The target is a bacterial acyltransferase.

Target sequence: MKKIFFLISKVIIPLFYSQKYLTGRWFQYPNVEGYKWCWKAVFLQKILGKNRKVPWPISGQIVVGNKDNIHFDINDLNNFQHYGCYFQNYRGNITLGKGTYIAPNVGIITENHDLLNLDLHQKAQDVVIGEQCWIGMN

Starting minibinder: GHPPPYPVVLTYPKDVENALYVINVGGVLFSFNSPDEVTEFLYENYEVLEERREPEEKRIRLSFIVRRR

In silico complex, binder last:
């Protein structure tokens, strides 16, 4: 049963998600967790359009401003499977070091909306998080 | 006794003009406005056993092995 699920998923899931993100530890048999995440997300994400442009499986309760402005190790897809996170990266870039965990309900903000700035153009501040950081709400 | 050493690794883009940098040292998070501040902080507050700077095409991988004094 588990092996059949893996083989079917390996054929079908690449129709919805970029193959780049379907490699790594979550997708290597006997680990089927990556494909489980894809099946949980695919209807809302690809059929109903919530986060449609994001080429990896992502929870409908997580927001990524710009899919091209977040950089992370493919083995860390777990960070996009829970809830409540807001990656505000419409113009600024977020880099997540290998093995870093982003807990539920965390906001990572790259654009300052509330500060007075004498510059006529608001400038984004990138966020670079190192390896093995636990970013939580506590 | 000697506490175990901690790896500290930060991979960052070469051409970033304005960024917040976050590192984990022994389970505690610290933030800085430049990679140079990261280096200065570690040398000021820890025993630095190893430092490596590995340039990549568009990024630099800065890594340390540190130990509490």
């Amino acid at each position: 049963m588990k092996k059949i699920f893996f083989l079917i998923s390996k054929v079908i899931i690449p129709l919805f998600y970029s193959q780049k993100y379907l490699t790594g530890r979550w997708f290597q048999y006997p680990n089927v967790e990556g494909y489980k995440w894809c099946w949980k997300a695919v209807f809302l994400q690809k059929i109903l359009g919530k986060n449609r442009k994001v080429p990896w499986p992502i929870s409908g309760q997580i927001v990524v401003g710009n899919k091209d402005n977040i950089h992370f190790d493919i083995n860390d897809l777990n960070n996009f499977q829970h809830y409540g996170c807001y990656f505000q990266n419409y113009r600024g870039n977020i880099t997540l070091g290998k093995g870093t965990y982003i807990a539920p309900n965390v906001g990572i903000i790259t654009e300052n909306h509330d500060l007075l700035n004498l510059d006529l153009h608001q400038k984004a501040q990138d966020v670079v998080i190192g390896e093995q950081c636990w970013i939580g709400m506590n | 006794g000697h506490p175990p050493p901690y790896p500290v690794v930060l991979t960052y883009p070469k051409d970033v003009e304005n960024a917040l940098y976050v590192i984990n040292v022994g389970g505690v998070l610290f933030s800085f406005n430049s990679p140079d501040e990261v280096t200065e902080f570690l040398y000021e507050n820890y025993e630095v056993l190893e430092e490596r700077r590995e340039p990549e095409e568009k990024r630099i991988r800065l890594s340390f092995i540190v130990r509490r004094r």

All structures and binding outcomes here are computational predictions, and none has been measured.

## Variant 1: R59W, R61K

Both replacements are in the binder's fifth strand, where Arg59 rests against target His71 and Arg61 forms a salt bridge with target Glu131. The pair is predicted to outperform the starting design and becomes the running best. Trp59 lies against both His71 and Thr95, while Lys61 only grazes Glu131. The broad indole ring may more than repay the lost salt bridge, though neither replacement is tested alone.

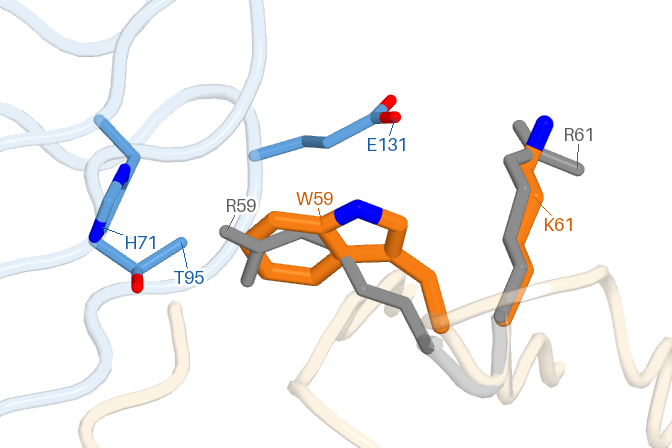
R59W and R61K near target His71, Thr95 and Glu131, with old side chains gray, new ones orange and target residues blue. The close-ups each come from a single predicted structure, whose polar contacts are dashed; the text counts only contacts that most of the models share.

## Variant 2: L10T, N33Y

Leu10, in the binder's first strand, packs against target Val128, and loop residue Asn33 brushes target Gln125. Modelling estimates that these replacements sharply diminish binding. Tyr33 reaches target Leu120, but Thr10 has only faint contact with Val128 and Gly130, and binder Asn18 loses its hydrogen bond to the target's Ala124 backbone. A shorter, more polar side chain at position 10 probably covers the valine poorly.

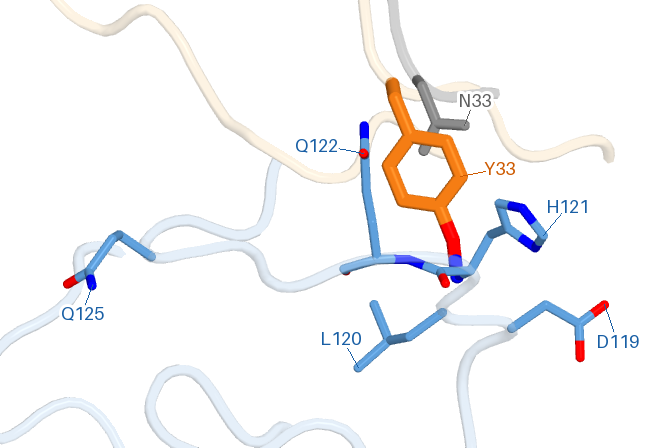
N33Y with target Asp119, Leu120, His121, Gln122 and Gln125.

## Variant 3: A19N, N24T

In the binder's second strand, Ala19 sits against target Asp126, while Asn24 touches target Gln132 and Cys133 and hydrogen-bonds to the Gln132 backbone. The modelled interface is likely far worse than that of the running best. Asn19 still meets Asp126, but Thr24 keeps only Cys133. Binder Leu20 gains target Val127, while binder Asn18 loses its hold on target Ala124, Gln125 and Asp126. The strand pairing seems to weaken at both ends.

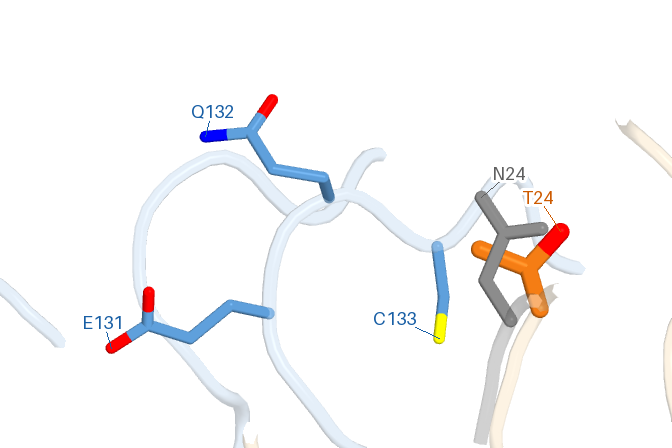
N24T with target Glu131, Gln132 and Cys133.

## Variant 4: T11L, V22I

Thr11, in the binder's first strand, is in marginal contact with target Thr95 and Val128. Val22, in the second, makes backbone hydrogen bonds with target Val128 and Gly130 and packs against Ile129. In predicted binding, this variant roughly matches the running best, which stays. Both new residues repeat the old contacts. Isoleucine, like valine, is β-branched and suits a strand, so the swap probably changes little.

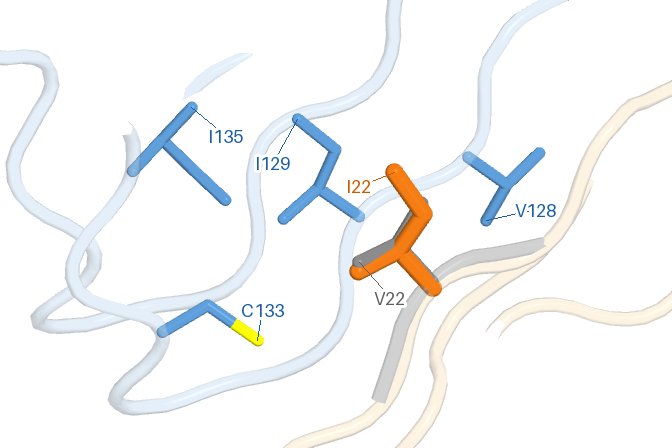
V22I with target Val128, Ile129, Cys133 and Ile135.

## Variant 5: N18F, A19Y

Binder Asn18 hydrogen-bonds to the backbones of target Ala124 and Asp126 and touches Gln125; binder Ala19 lies against Asp126. The calculation estimates a large drop in binding. Phe18 now contacts Asp126, Val127 and Val128 without either hydrogen bond, Tyr19 moves to Gln125, and binder Leu20 picks up Val127. The two rings appear to pull this end of the second strand out of alignment with the target.

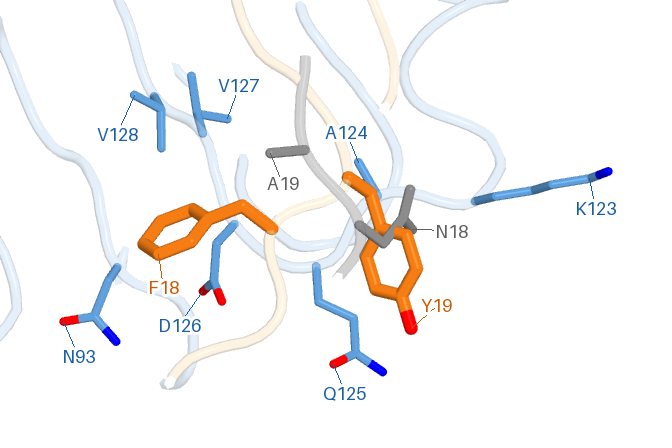
N18F and A19Y with target Asn93 and the stretch from Lys123 to Val128.

## Variant 6: N24K, L29Q

Binder Asn24 bonds to the target's Gln132 backbone and touches Gln132 and Cys133. Leu29, in the binder's third strand, also meets Cys133. The predicted interface is about as good as that of the running best, which is retained. Lys24 keeps the hydrogen bond and the Cys133 contact, while Gln29 trades its packing for a hydrogen bond to the target's Trp134 backbone. Flexible polar side chains seem acceptable here, perhaps because they can reach exposed backbone.

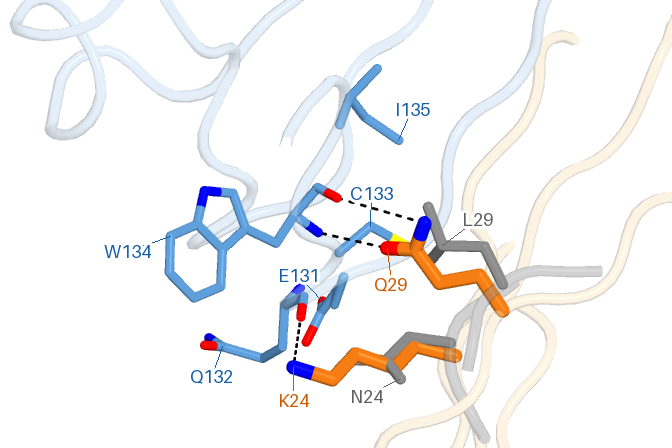
N24K and L29Q with target residues Glu131 to Ile135.

## Variant 7: L20H, V22F

Binder Leu20 pairs through its backbone with target Asp126 and Val128. Binder Val22 continues the pairing with Val128 and Gly130 and touches Ile129. The variant is computed to be about level with the running best and is not adopted. His20 packs against and hydrogen-bonds to target Gln125, binder Asn18 also bonds to Gln125, and Phe22 adds target Val127. The extra contacts bring no evident gain, suggesting that the preserved backbone pairing matters more.

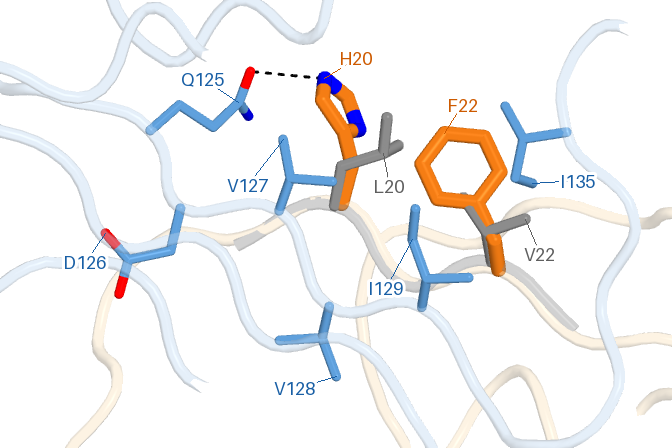
L20H and V22F with target Gln125 to Ile129 and Ile135.

## Variant 8: L10A, V22I

Binder Leu10 covers target Val128, and binder Val22 lies against Ile129 while pairing with Val128 and Gly130. The model indicates that these replacements greatly weaken binding. Ile22 keeps the valine's contacts, but Ala10 leaves Val128 and merely skims target Gly130. Binder Asn18 again loses its bond to target Ala124. Since V22I was tolerated in variant 4, the likely cause is the missing hydrophobic bulk at position 10, consistent with variant 2.

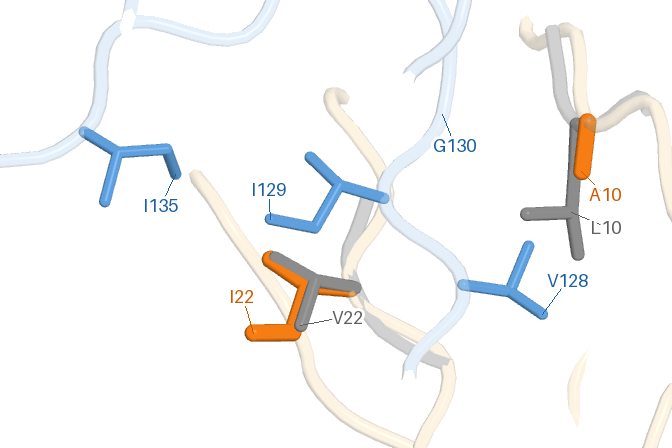
L10A and V22I with target Val128, Ile129, Gly130 and Ile135.

## Variant 9: V28E, R52K

Val28 is in the binder's third strand and Arg52 in its fourth, and neither has a lasting contact with the target. The computed interface is likely better than that of the running best, so both replacements are carried forward. Glu28 and Lys52 also stay clear of the target, and contacts do not explain the gain. An effect on the binder's own fold or charge is possible.

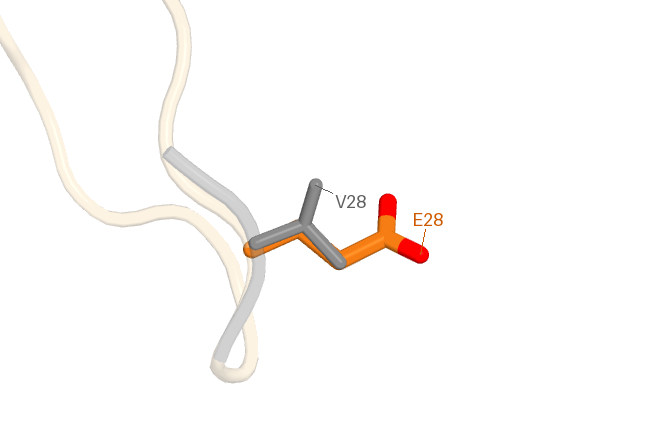
V28E, with no target residue near enough to be drawn.

## Variant 10: V22F, L29F

Binder Val22 touches target Ile129 within the paired strand, and binder Leu29 touches target Cys133. This pair is predicted to underperform the running best. Phe22 keeps the backbone bonds and adds target Val127, Phe29 adds target Trp134, and binder Asn18 and Leu20 gain contacts with target Gln125. More contact again fails to help. V22F was tolerated in variant 7, so the ring at position 29, or the two rings together, may fit poorly.

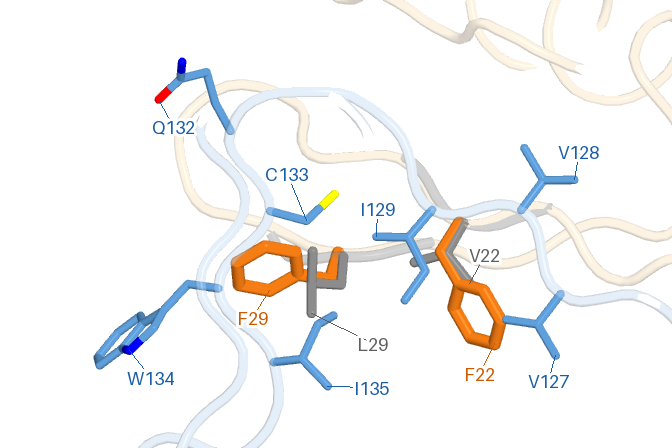
V22F and L29F with target Val127 to Ile129 and Gln132 to Ile135.

## Variant 11: I23Y, L29Y

Ile23, in the binder's second strand, just reaches target Cys133, which binder Leu29 contacts more fully. Modelling estimates that the two tyrosines reduce binding severely. The complex cannot be placed with confidence, so no new contacts can be assigned. Two large rings may crowd the area around Cys133 or disturb the binder's fold.

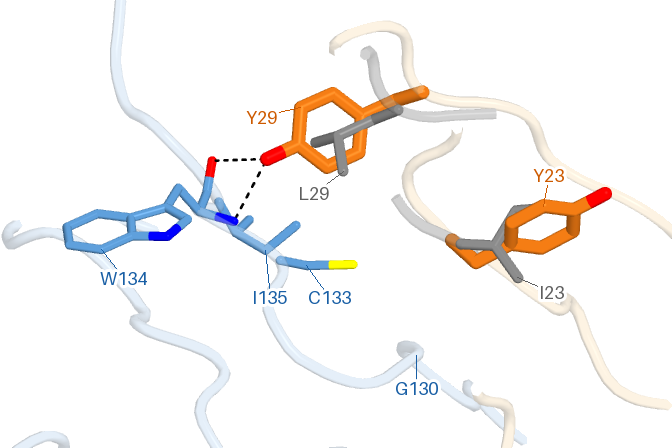
I23Y and L29Y with target Gly130, Cys133, Trp134 and Ile135.

## Variant 12: P7R, V16T

Pro7, in the binder's first strand, has no persistent target contact, while loop residue Val16 rests on target Asp126. The predicted interface is likely better than that of the running best, and both replacements are kept. Arg7 remains off the target, and Thr16 touches Asp126 only lightly. The contacts give no clear reason. Threonine may suit a charged neighbor better than valine does, or removing proline may favor the strand.

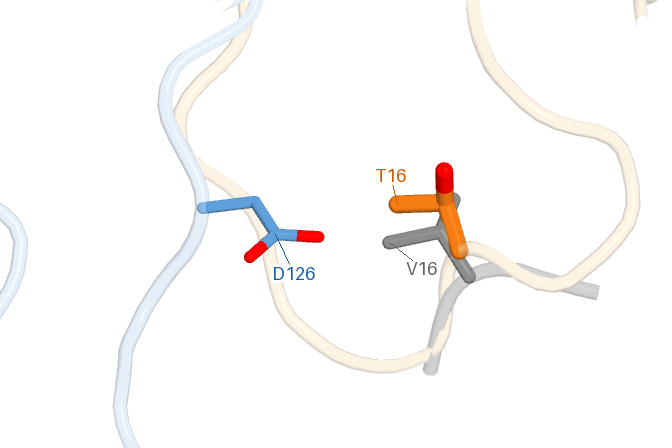
V16T with target Asp126.

## Variant 13: A19Y, N33H

Binder Ala19 packs against target Asp126, and binder Asn33 lies at the fringe of target Gln125. The variant is predicted to fall far short of the running best. Tyr19 still touches Asp126, while His33 makes no stable contact. Every variant that enlarges Ala19 has fared much worse in the models, which suggests limited room there, although each also carries another replacement.

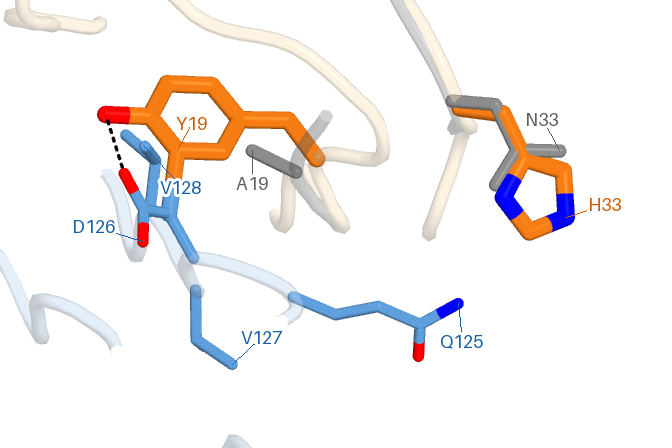
A19Y and N33H with target Gln125 to Val128.

## Variant 14: N18K, L20I

In the running best, binder Asn18 touches target Gln125 and pairs with the Asp126 backbone, but no longer bonds to Ala124. Binder Leu20 pairs with Asp126 and Val128. The model estimates little change in binding, and the running best stands. Lys18 reproduces the asparagine's contacts, and Ile20 keeps its backbone bonds while adding Gln125. Both positions seem tolerant as long as the pairing survives.

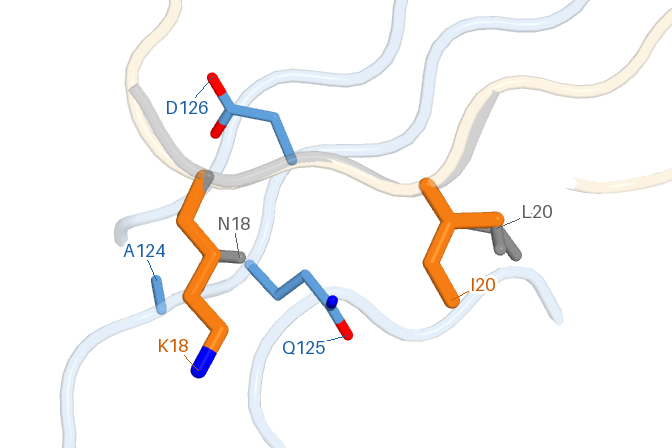
N18K and L20I with target Ala124, Gln125 and Asp126.

## Variant 15: Y21V, N33A

Tyr21, in the binder's second strand, lies against target Val128, and binder Asn33 has a glancing contact with target Gln125. The modelled interface is likely worse than that of the running best. Val21 still reaches Val128, Ala33 has no steady contact, and binder Trp59 loses target Thr95. The smaller side chain at position 21 may give the surrounding packing less support, though N33A could contribute.

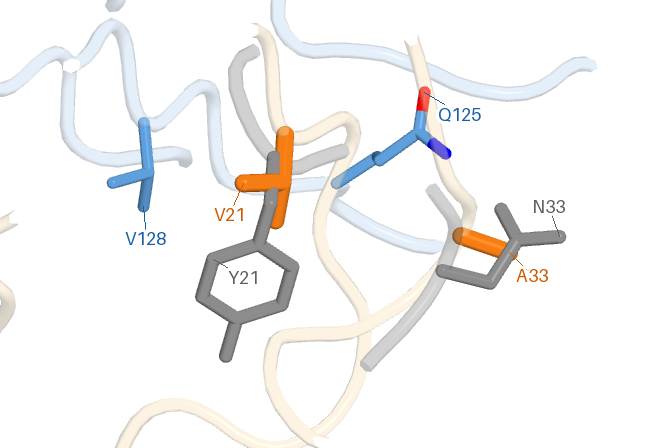
Y21V and N33A with target Gln125 and Val128.

## Variant 16: Y12A, T16I

Tyr12, in the binder's first strand, packs against target Val128, and binder Thr16 lightly touches target Asp126. In predicted binding, this variant trails the running best. Ala12 stays on Val128, Ile16 restores closer contact with Asp126, and binder Trp59 again loses target Thr95. Removing the ring may loosen the cluster around Val128, and a nonpolar residue beside Asp126 may also be unfavorable.

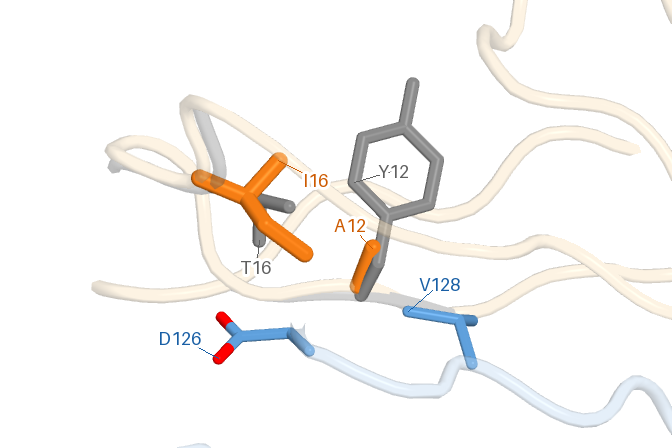
Y12A and T16I with target Asp126 and Val128.

## The resulting design

The overall best is variant 12, carrying P7R, V16T, V28E, R52K, R59W and R61K. It has a confidently modelled interface and is predicted to be far better than the starting design.

Final sequence: GHPPPYRVVLTYPKDTENALYVINVGGELFSFNSPDEVTEFLYENYEVLEEKREPEEKWIKLSFIVRRR

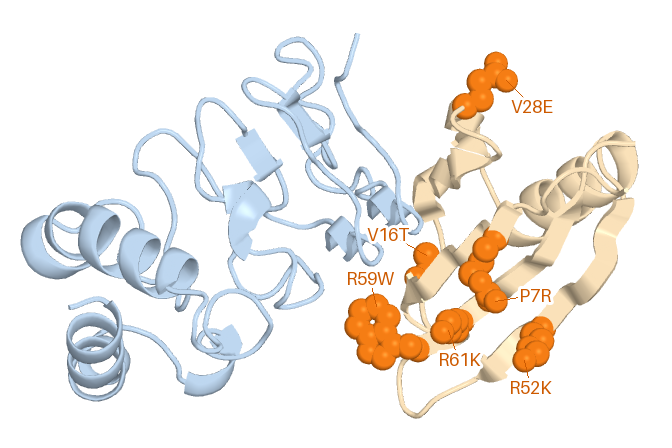
The whole final complex, with the target pale blue, the binder pale orange and side chains that differ from the start as orange spheres.

## What the target wants

The predictions favor a binder strand paired with the target's Asp126 to Gly130 stretch through backbone hydrogen bonds from positions 18, 20 and 22, with binder Val9 bonding to the Glu131 backbone. Side chains in this pairing have some freedom: asparagine or lysine at 18, leucine, isoleucine or histidine at 20, and a hydrophobic residue at 22.

Around target Val128, the models prefer substantial side chains, namely binder Leu10, Tyr12 and Tyr21, with a small Ala19 against target Asp126. They also favor Trp59 over target His71 and Thr95, and the salt bridge from binder position 61 appears dispensable. Near target Cys133, they accept asparagine or lysine at 24, bonding to the Gln132 backbone, and leucine or glutamine at 29.

The predictions argue against shrinking positions 10, 12 or 21, enlarging 19, placing an aromatic ring at 29, or breaking the strand pairing. Because all replacements were made in pairs, these preferences for single positions remain inferences.